Designing a minibinder for a tail fiber assembly protein

A tyrosine marks this site on a tail fiber assembly protein from the Enterobacter cloacae complex, offering a binder both backbone hydrogen bonds and an aromatic ring. All structures and binding effects described here are computed, and none is measured in a laboratory.

Target sequence: MTRFQPDTLKICFDDKGVIRSYHADASRLYPLNLSVTEVNTADVPDGLNIYGEWMWNGEKIIPREFTRQEKIDQAEAHRSELIAAAGEKIAPLQDASDLGIATKMEADQLMAWKSYRVKLNRLVFTNEQEISWPSPPET

Starting minibinder, 89 residues: GEFDFKLSKELKKAVKKLVKQIKKQLKKKKFKKGIIKAEAVLEDENYEILMQGIYDKADPKNIYFNVKILDKKTGDEYIPVFIYNLSDN

Predicted complex (target, then binder):
Amino acid sequence: MTRFQPDTLKICFDDKGVIRSYHADASRLYPLNLSVTEVNTADVPDGLNIYGEWMWNGEKIIPREFTRQEKIDQAEAHRSELIAAAGEKIAPLQDASDLGIATKMEADQLMAWKSYRVKLNRLVFTNEQEISWPSPPET
Amino acid sequence: GEFDFKLSKELKKAVKKLVKQIKKQLKKKKFKKGIIKAEAVLEDENYEILMQGIYDKADPKNIYFNVKILDKKTGDEYIPVFIYNLSDN
């Protein structure tokens, strides 16, 4: 006896499991670099949305919450990436300055990038408070 | 065809507009539960499009786009979903 699968919802999720889209008909979803699975409609929570509030854990749709430590870890990782990128901008400017051949523009850019990196290093990640990320210099 | 080219141009323009709106809200820290969103509606005689850009502070390099396209002529609905990386622009 052949059983039909019940009507299901198709969900798109990212590499962290965060649900970024969904539709009842999988042929209508065109995900780029996102995973897709299906779930029984009975297991779809009230208030499912695409606003980063819901995750797929490999078995069911669950609410998304970050612990205070997870938020701090994410902020620290982001700061490290920005500091590294600033270092790549600073290195050639510093070389020109050290050799005494920096142009006015290079000297101004060096000052701006160093100021940005100092601001990044001084950020404090203590709780759930919103982080004021400095803007990188314009190039 | 030529209307596909025109639609593609309008979609790119809308993406840039929504990215700009999200960047503005990001500078002002206008998060709601860690999310900033911006939306646009585009419509012509052939298509109705709802574009949603979602910035998630837990994934600070990316904006997730949902583009819901209704083909008015066929009744077909398509949902391209893609990632816009902020460091690429």

That tyrosine is target Tyr30. The binder's fourth strand runs beside it, with Ile79 and Val81 pairing with the backbone of target Arg28, Tyr30 and Leu32. Binder Ile35, Lys37 and Ile54 gather around target Tyr51, while binder Asp56 forms salt bridges with target Arg20 and Arg64. Each mutant edits the binder and is compared with the current lead, the best design so far.

Q: What happens when Ala58 changes to Ser?

A: Predicted binding is about the same, and the starting design remains the current lead. This loop alanine hydrogen-bonds to target Lys16 through its backbone. Serine could do likewise, but the mutant's placement is too uncertain to tell.

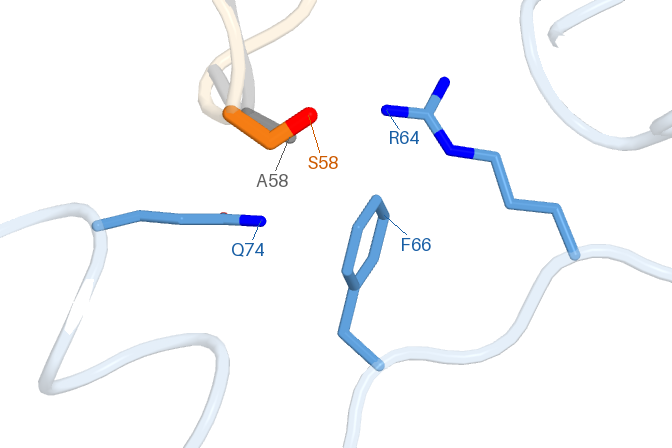
Ala58 to Ser, overlaid on the earlier pose, with the old side chain gray, the new one orange and target Arg64, Phe66 and Gln74 blue. The close-ups each come from a single predicted structure, whose polar contacts are dashed; some don't hold up in repeat predictions, and the text doesn't count them.

Q: What about Ile35 to Arg with Tyr78 to Met?

A: The pair is level by the score and is not kept. On the first strand, Arg35 retains contact with target Tyr51, hydrogen-bonds to its backbone and reaches Gly52, but brings positive charge near target Arg64. Met78 lies against target Tyr30 as the tyrosine does. Gains and losses may cancel.

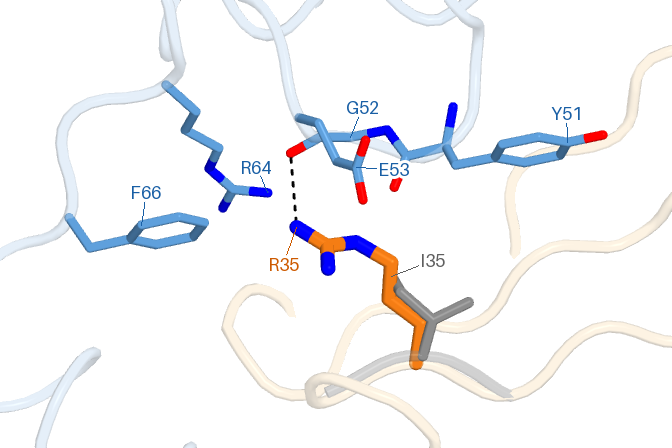
Ile35 to Arg near target Tyr51, Gly52 and Arg64, with the old binder overlaid on the new pose.

Q: How does Ala58 to Val fare?

A: There is no predicted gain or loss, so alanine stays. Valine adds branched bulk to the loop, but without a reliable model of the complex, the fate of the bond to target Lys16 is unknown.

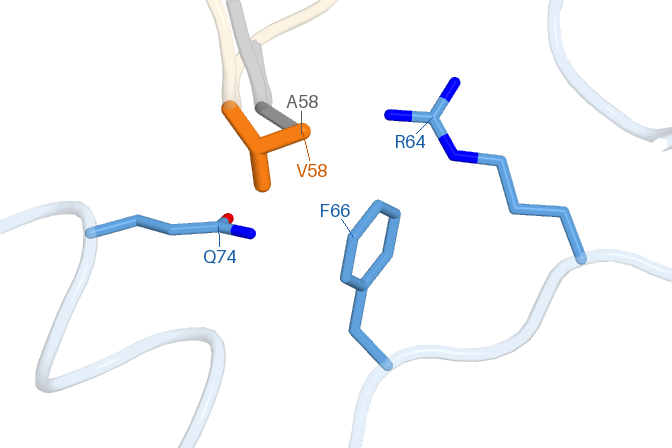
Ala58 to Val, overlaid on the earlier pose near target Arg64, Phe66 and Gln74.

Q: What does Pro60 to Val do?

A: It leaves predicted binding much as it is and is set aside. This loop proline has no consistent target partner, and the valine's position cannot be established.

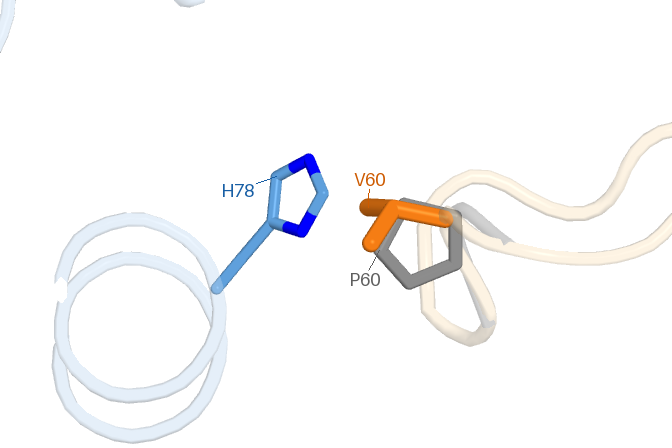
Pro60 to Val, overlaid on the earlier pose near target His78.

Q: What about Pro80 to Leu?

A: This is a predicted gain, and the mutant becomes the current lead. Proline only grazes target Tyr30, whereas leucine rests against it. Leucine also suits a β-strand better, which may steady the fourth strand. Binder Ile83 now meets target Leu34 and binder Tyr64 hydrogen-bonds to target Asp14, though binder Lys37 leaves target Tyr51.

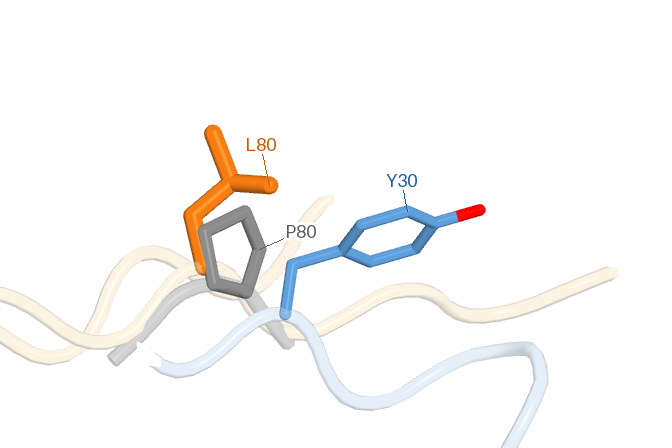
Pro80 to Leu beside target Tyr30, with the old binder overlaid on the new pose.

Q: What follows from Phe31 to Ser with Val81 to Tyr?

A: The predicted loss is large, and both edits are dropped. In the current lead, loop residue Phe31 brushes target Glu81, while Val81 pairs with the target strand and fits against target Ser21 and Leu34. Tyrosine may be too bulky there, but the mutant cannot be placed reliably and neither edit is tested alone.

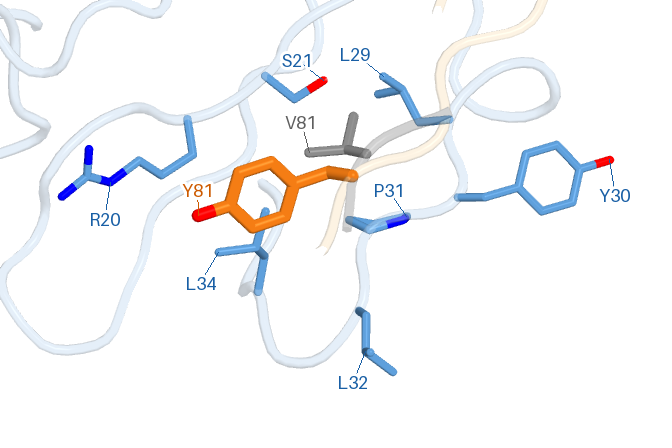
Val81 to Tyr among target Ser21, Tyr30, Leu32 and Leu34.

Q: How does Asp4 to Glu compare?

A: It ties by the score and is not adopted. Neither acid makes lasting contact with the target from this loop.

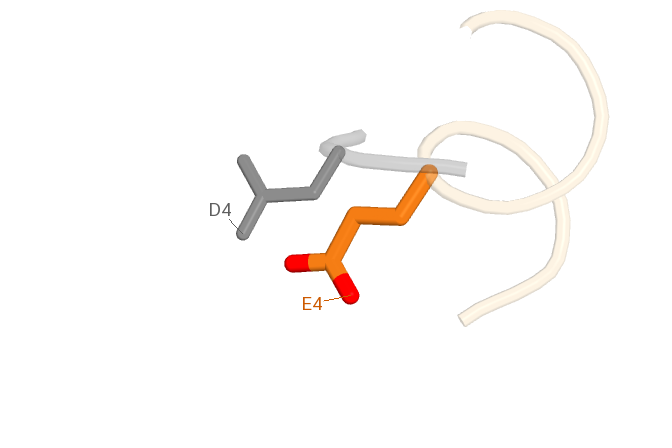
Asp4 to Glu, with no target residue near enough to draw.

Q: What happens with Ile54 to Lys?

A: It is predicted to impair binding, so isoleucine stays. From the second strand, isoleucine touches target Ile50 and Tyr51, while lysine keeps only Tyr51. A flexible, charged side chain probably covers this hydrophobic patch less well.

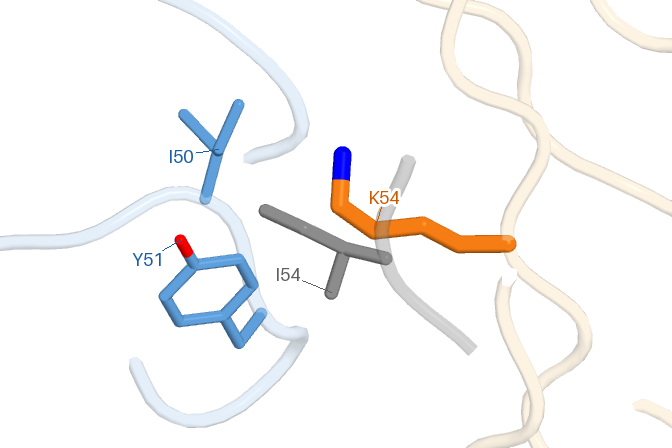
Ile54 to Lys beside target Ile50 and Tyr51.

Q: How do Lys6 to Pro and Asp56 to Glu fare together?

A: The mutant is superior by the score, and both edits carry forward. Position 6 has no stable target contact either way, and Glu56 keeps the salt bridges to target Arg20 and Arg64. Binder Lys29 now reaches Ser80 on the target helix, binder Lys57 and Ala58 reach its Gln74, and binder Asp59 is no longer near the like-charged target Asp14. The longer acid may let its loop shift, or proline may stiffen the binder, but their effects cannot be separated.

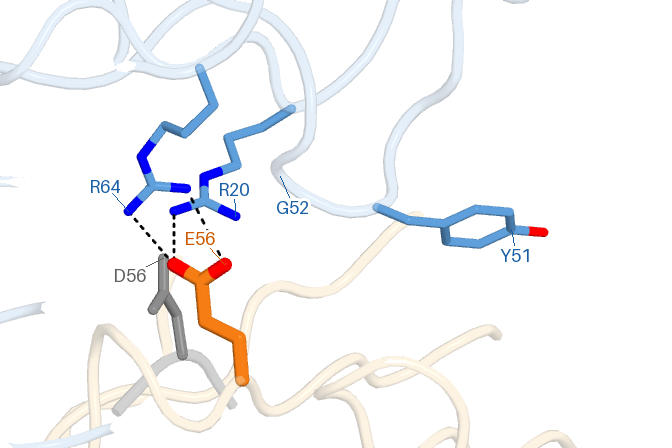
Asp56 to Glu near target Arg20, Tyr51 and Arg64.

Q: What does Asp76 to Glu do?

A: Predicted binding holds steady, and aspartate stays. Either acid on the fourth strand lies against target Arg28 and forms a salt bridge with it, so length seems to matter little.

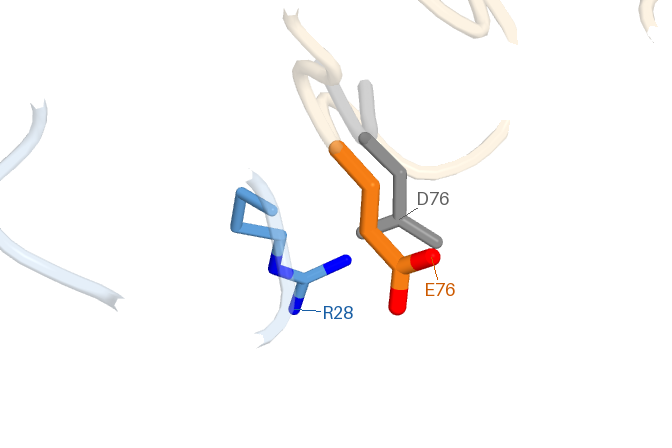
Asp76 to Glu beside target Arg28.

Q: And Leu80 to Ile?

A: The two are comparable by the score, and leucine remains. Isoleucine only skims target Tyr30 and Leu32. That hints that the earlier gain owes something to removing proline from the strand, beyond leucine's closer fit to Tyr30.

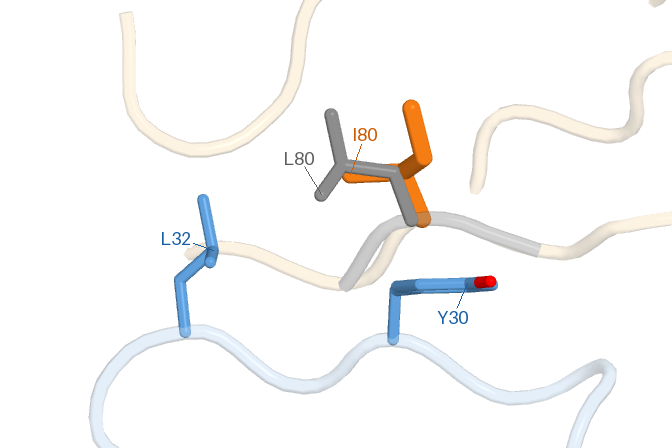
Leu80 to Ile near target Tyr30 and Leu32.

Q: What comes of Lys29 to Leu?

A: No real change is predicted, and the current lead stands. The loop lysine rests on target Ser80 and Glu81, while leucine finds no regular partner, suggesting that these contacts contribute little.

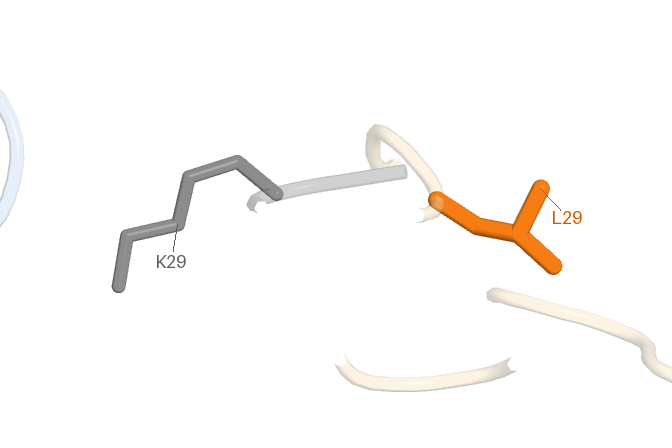
Lys29 to Leu, with the old binder overlaid on the new pose and no target residue in range.

Q: What about Ala58 to Ser with Ile83 to Tyr?

A: Together they bring a predicted loss and are discarded. Ser58 keeps alanine's contacts with target Phe66 and Glu70 and hydrogen-bonds to Gln74. On the fourth strand, Tyr83 keeps target Leu34 and adds Asn33. However, binder Lys57 loses its packing with target Gln74, and binder Pro60 with target Asp73. A disturbed loop may outweigh the additions, though either edit could be responsible.

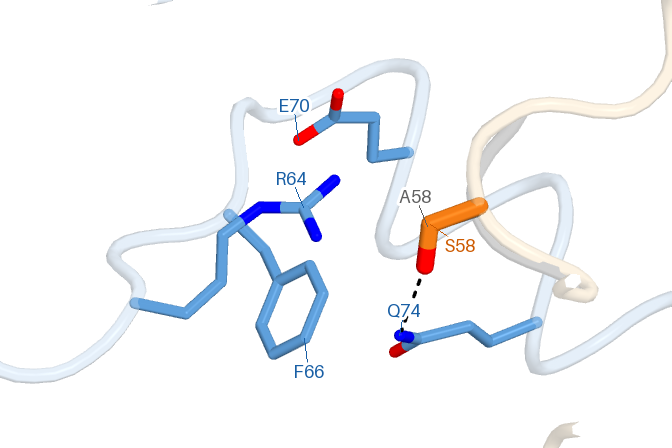
Ala58 to Ser among target Arg64, Phe66, Glu70 and Gln74.

Q: How does Lys57 to Pro compare?

A: It is predicted to improve binding and joins the current lead. Proline gives up a salt bridge to target Glu81 but stays against target Gln74 and Ala77. Binder Phe31 also reaches Ala77, and binder Asp59 gains a salt bridge to target Arg20, despite nearing Asp14 again. Proline may hold the loop in a shape that suits the helix.

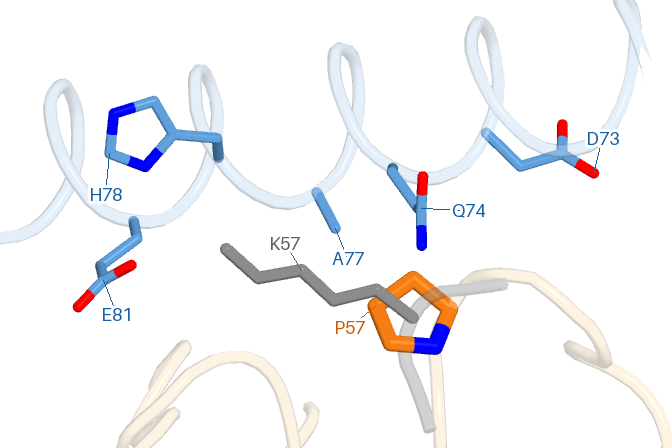
Lys57 to Pro near target Gln74, Ala77 and Glu81.

Q: What follows from Gln52 to Ser with Ala58 to Ser?

A: This mutant is inferior by the score and is not kept. On the second strand, Ser52 loses glutamine's faint touch on target Tyr51. Ser58 hydrogen-bonds to target Arg64 and keeps Glu70 but leaves Phe66 and Gln74, and binder Asp59 loses its bridge to target Arg20. The loop may again fit less well, but serine alone at 58 is neutral in the starting design, so the cause is unsettled.

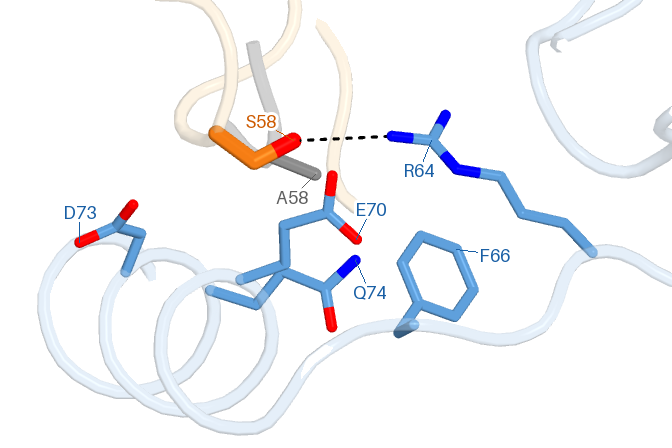
Ala58 to Ser near target Arg64, Phe66, Glu70, Asp73 and Gln74.

Q: What do Tyr64 to Asp and Phe82 to Tyr do together?

A: They are predicted to impair binding greatly, and both are dropped. On the third strand, Asp64 still touches target Arg20 but loses the hydrogen bond to target Asp14, which a second acid might repel. Tyr82 preserves phenylalanine's contact with target Leu32. Position 64 is thus the likelier cause, although it is not isolated.

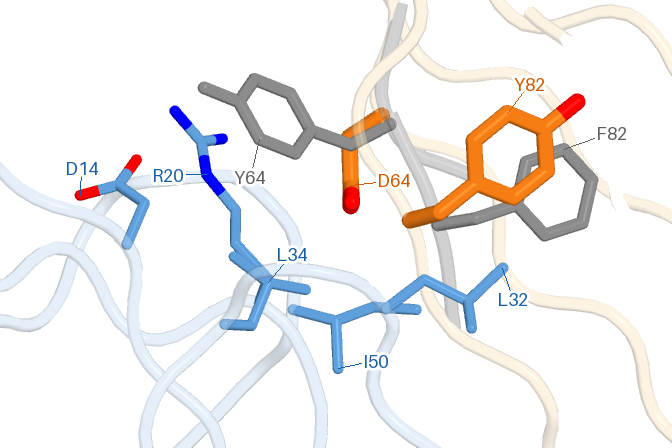
Tyr64 to Asp and Phe82 to Tyr, with target Asp14, Arg20 and Leu32.

Q: How does Tyr78 to Met fare alone?

A: It gives neither a predicted gain nor a loss, and tyrosine stays. Both side chains reach from the fourth strand to target Arg28 and Tyr30, so a ring appears optional.

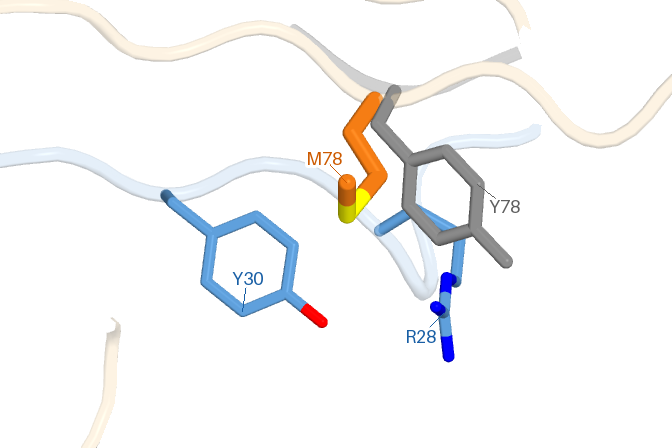
Tyr78 to Met beside target Arg28 and Tyr30.

Q: What happens with Ile36 to Ala?

A: A large predicted loss follows, so isoleucine is retained. Neither residue has a steady target partner, and direct contacts do not explain the result. Binder Lys29 loses target Ser80 and Ala84, and binder Phe31 loses target Ala77, suggesting that this first-strand isoleucine supports the fold behind their loop.

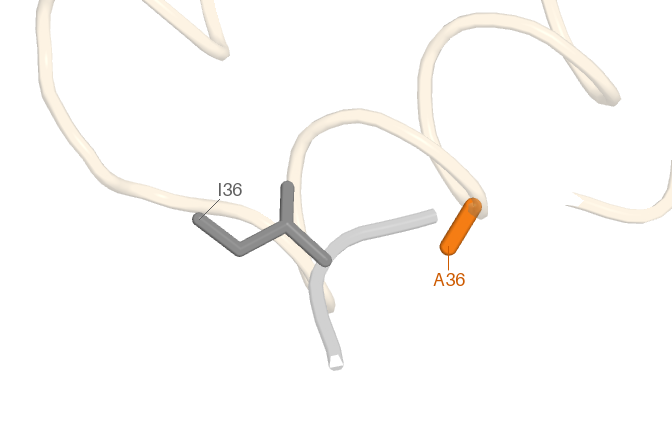
Ile36 to Ala, with the old binder overlaid on the new pose and no target residue in range.

Q: What does Asp76 to Glu do in the current lead?

A: It is again even by the score and is not adopted. Packing and the salt bridge with target Arg28 persist, while binder Phe5 leaves target Tyr30 at no evident cost.

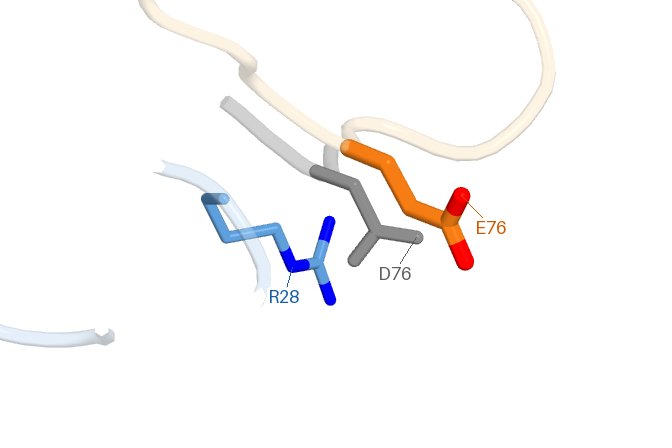
Asp76 to Glu next to target Arg28.

The best design overall carries Lys6 to Pro, Asp56 to Glu, Lys57 to Pro and Pro80 to Leu. It is far superior to the start by the score, and its interface is predicted with confidence.

Final sequence: GEFDFPLSKELKKAVKKLVKQIKKQLKKKKFKKGIIKAEAVLEDENYEILMQGIYEPADPKNIYFNVKILDKKTGDEYILVFIYNLSDN

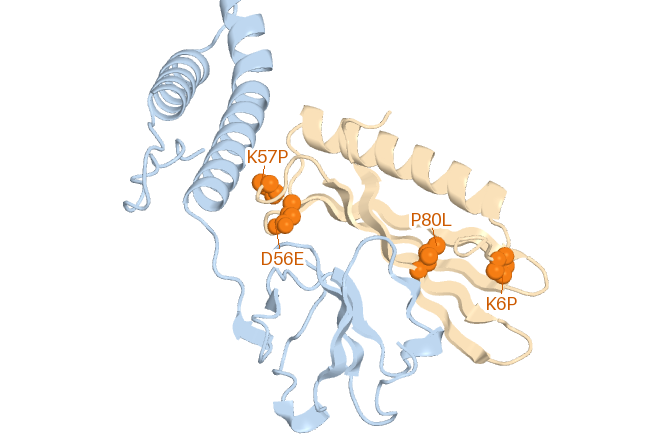
The final complex, with the target pale blue, the binder pale orange and side chains that differ from the start as orange spheres.

For this target, the predictions favor a binder strand that pairs with target Arg28, Tyr30 and Leu32. It carries hydrophobic side chains from 78 to 83, including tyrosine or methionine at 78, leucine or isoleucine at 80 and a compact valine at 81. Binder Ile54 covers target Ile50 and Tyr51, acids at binder 56 and 76 meet the target's arginines, and binder Tyr64 and Asn66 supply hydrogen bonds. Binder Pro57 and Ala58 present a small, nonpolar surface to the target helix.

The predictions argue against proline at binder position 80, lysine at 54 and trimming Ile36 to alanine, even though it lies outside the interface. With less certainty, because these edits come in pairs, they also disfavor tyrosine at 81, aspartate at 64 and serine at 58 once that loop lies against the helix.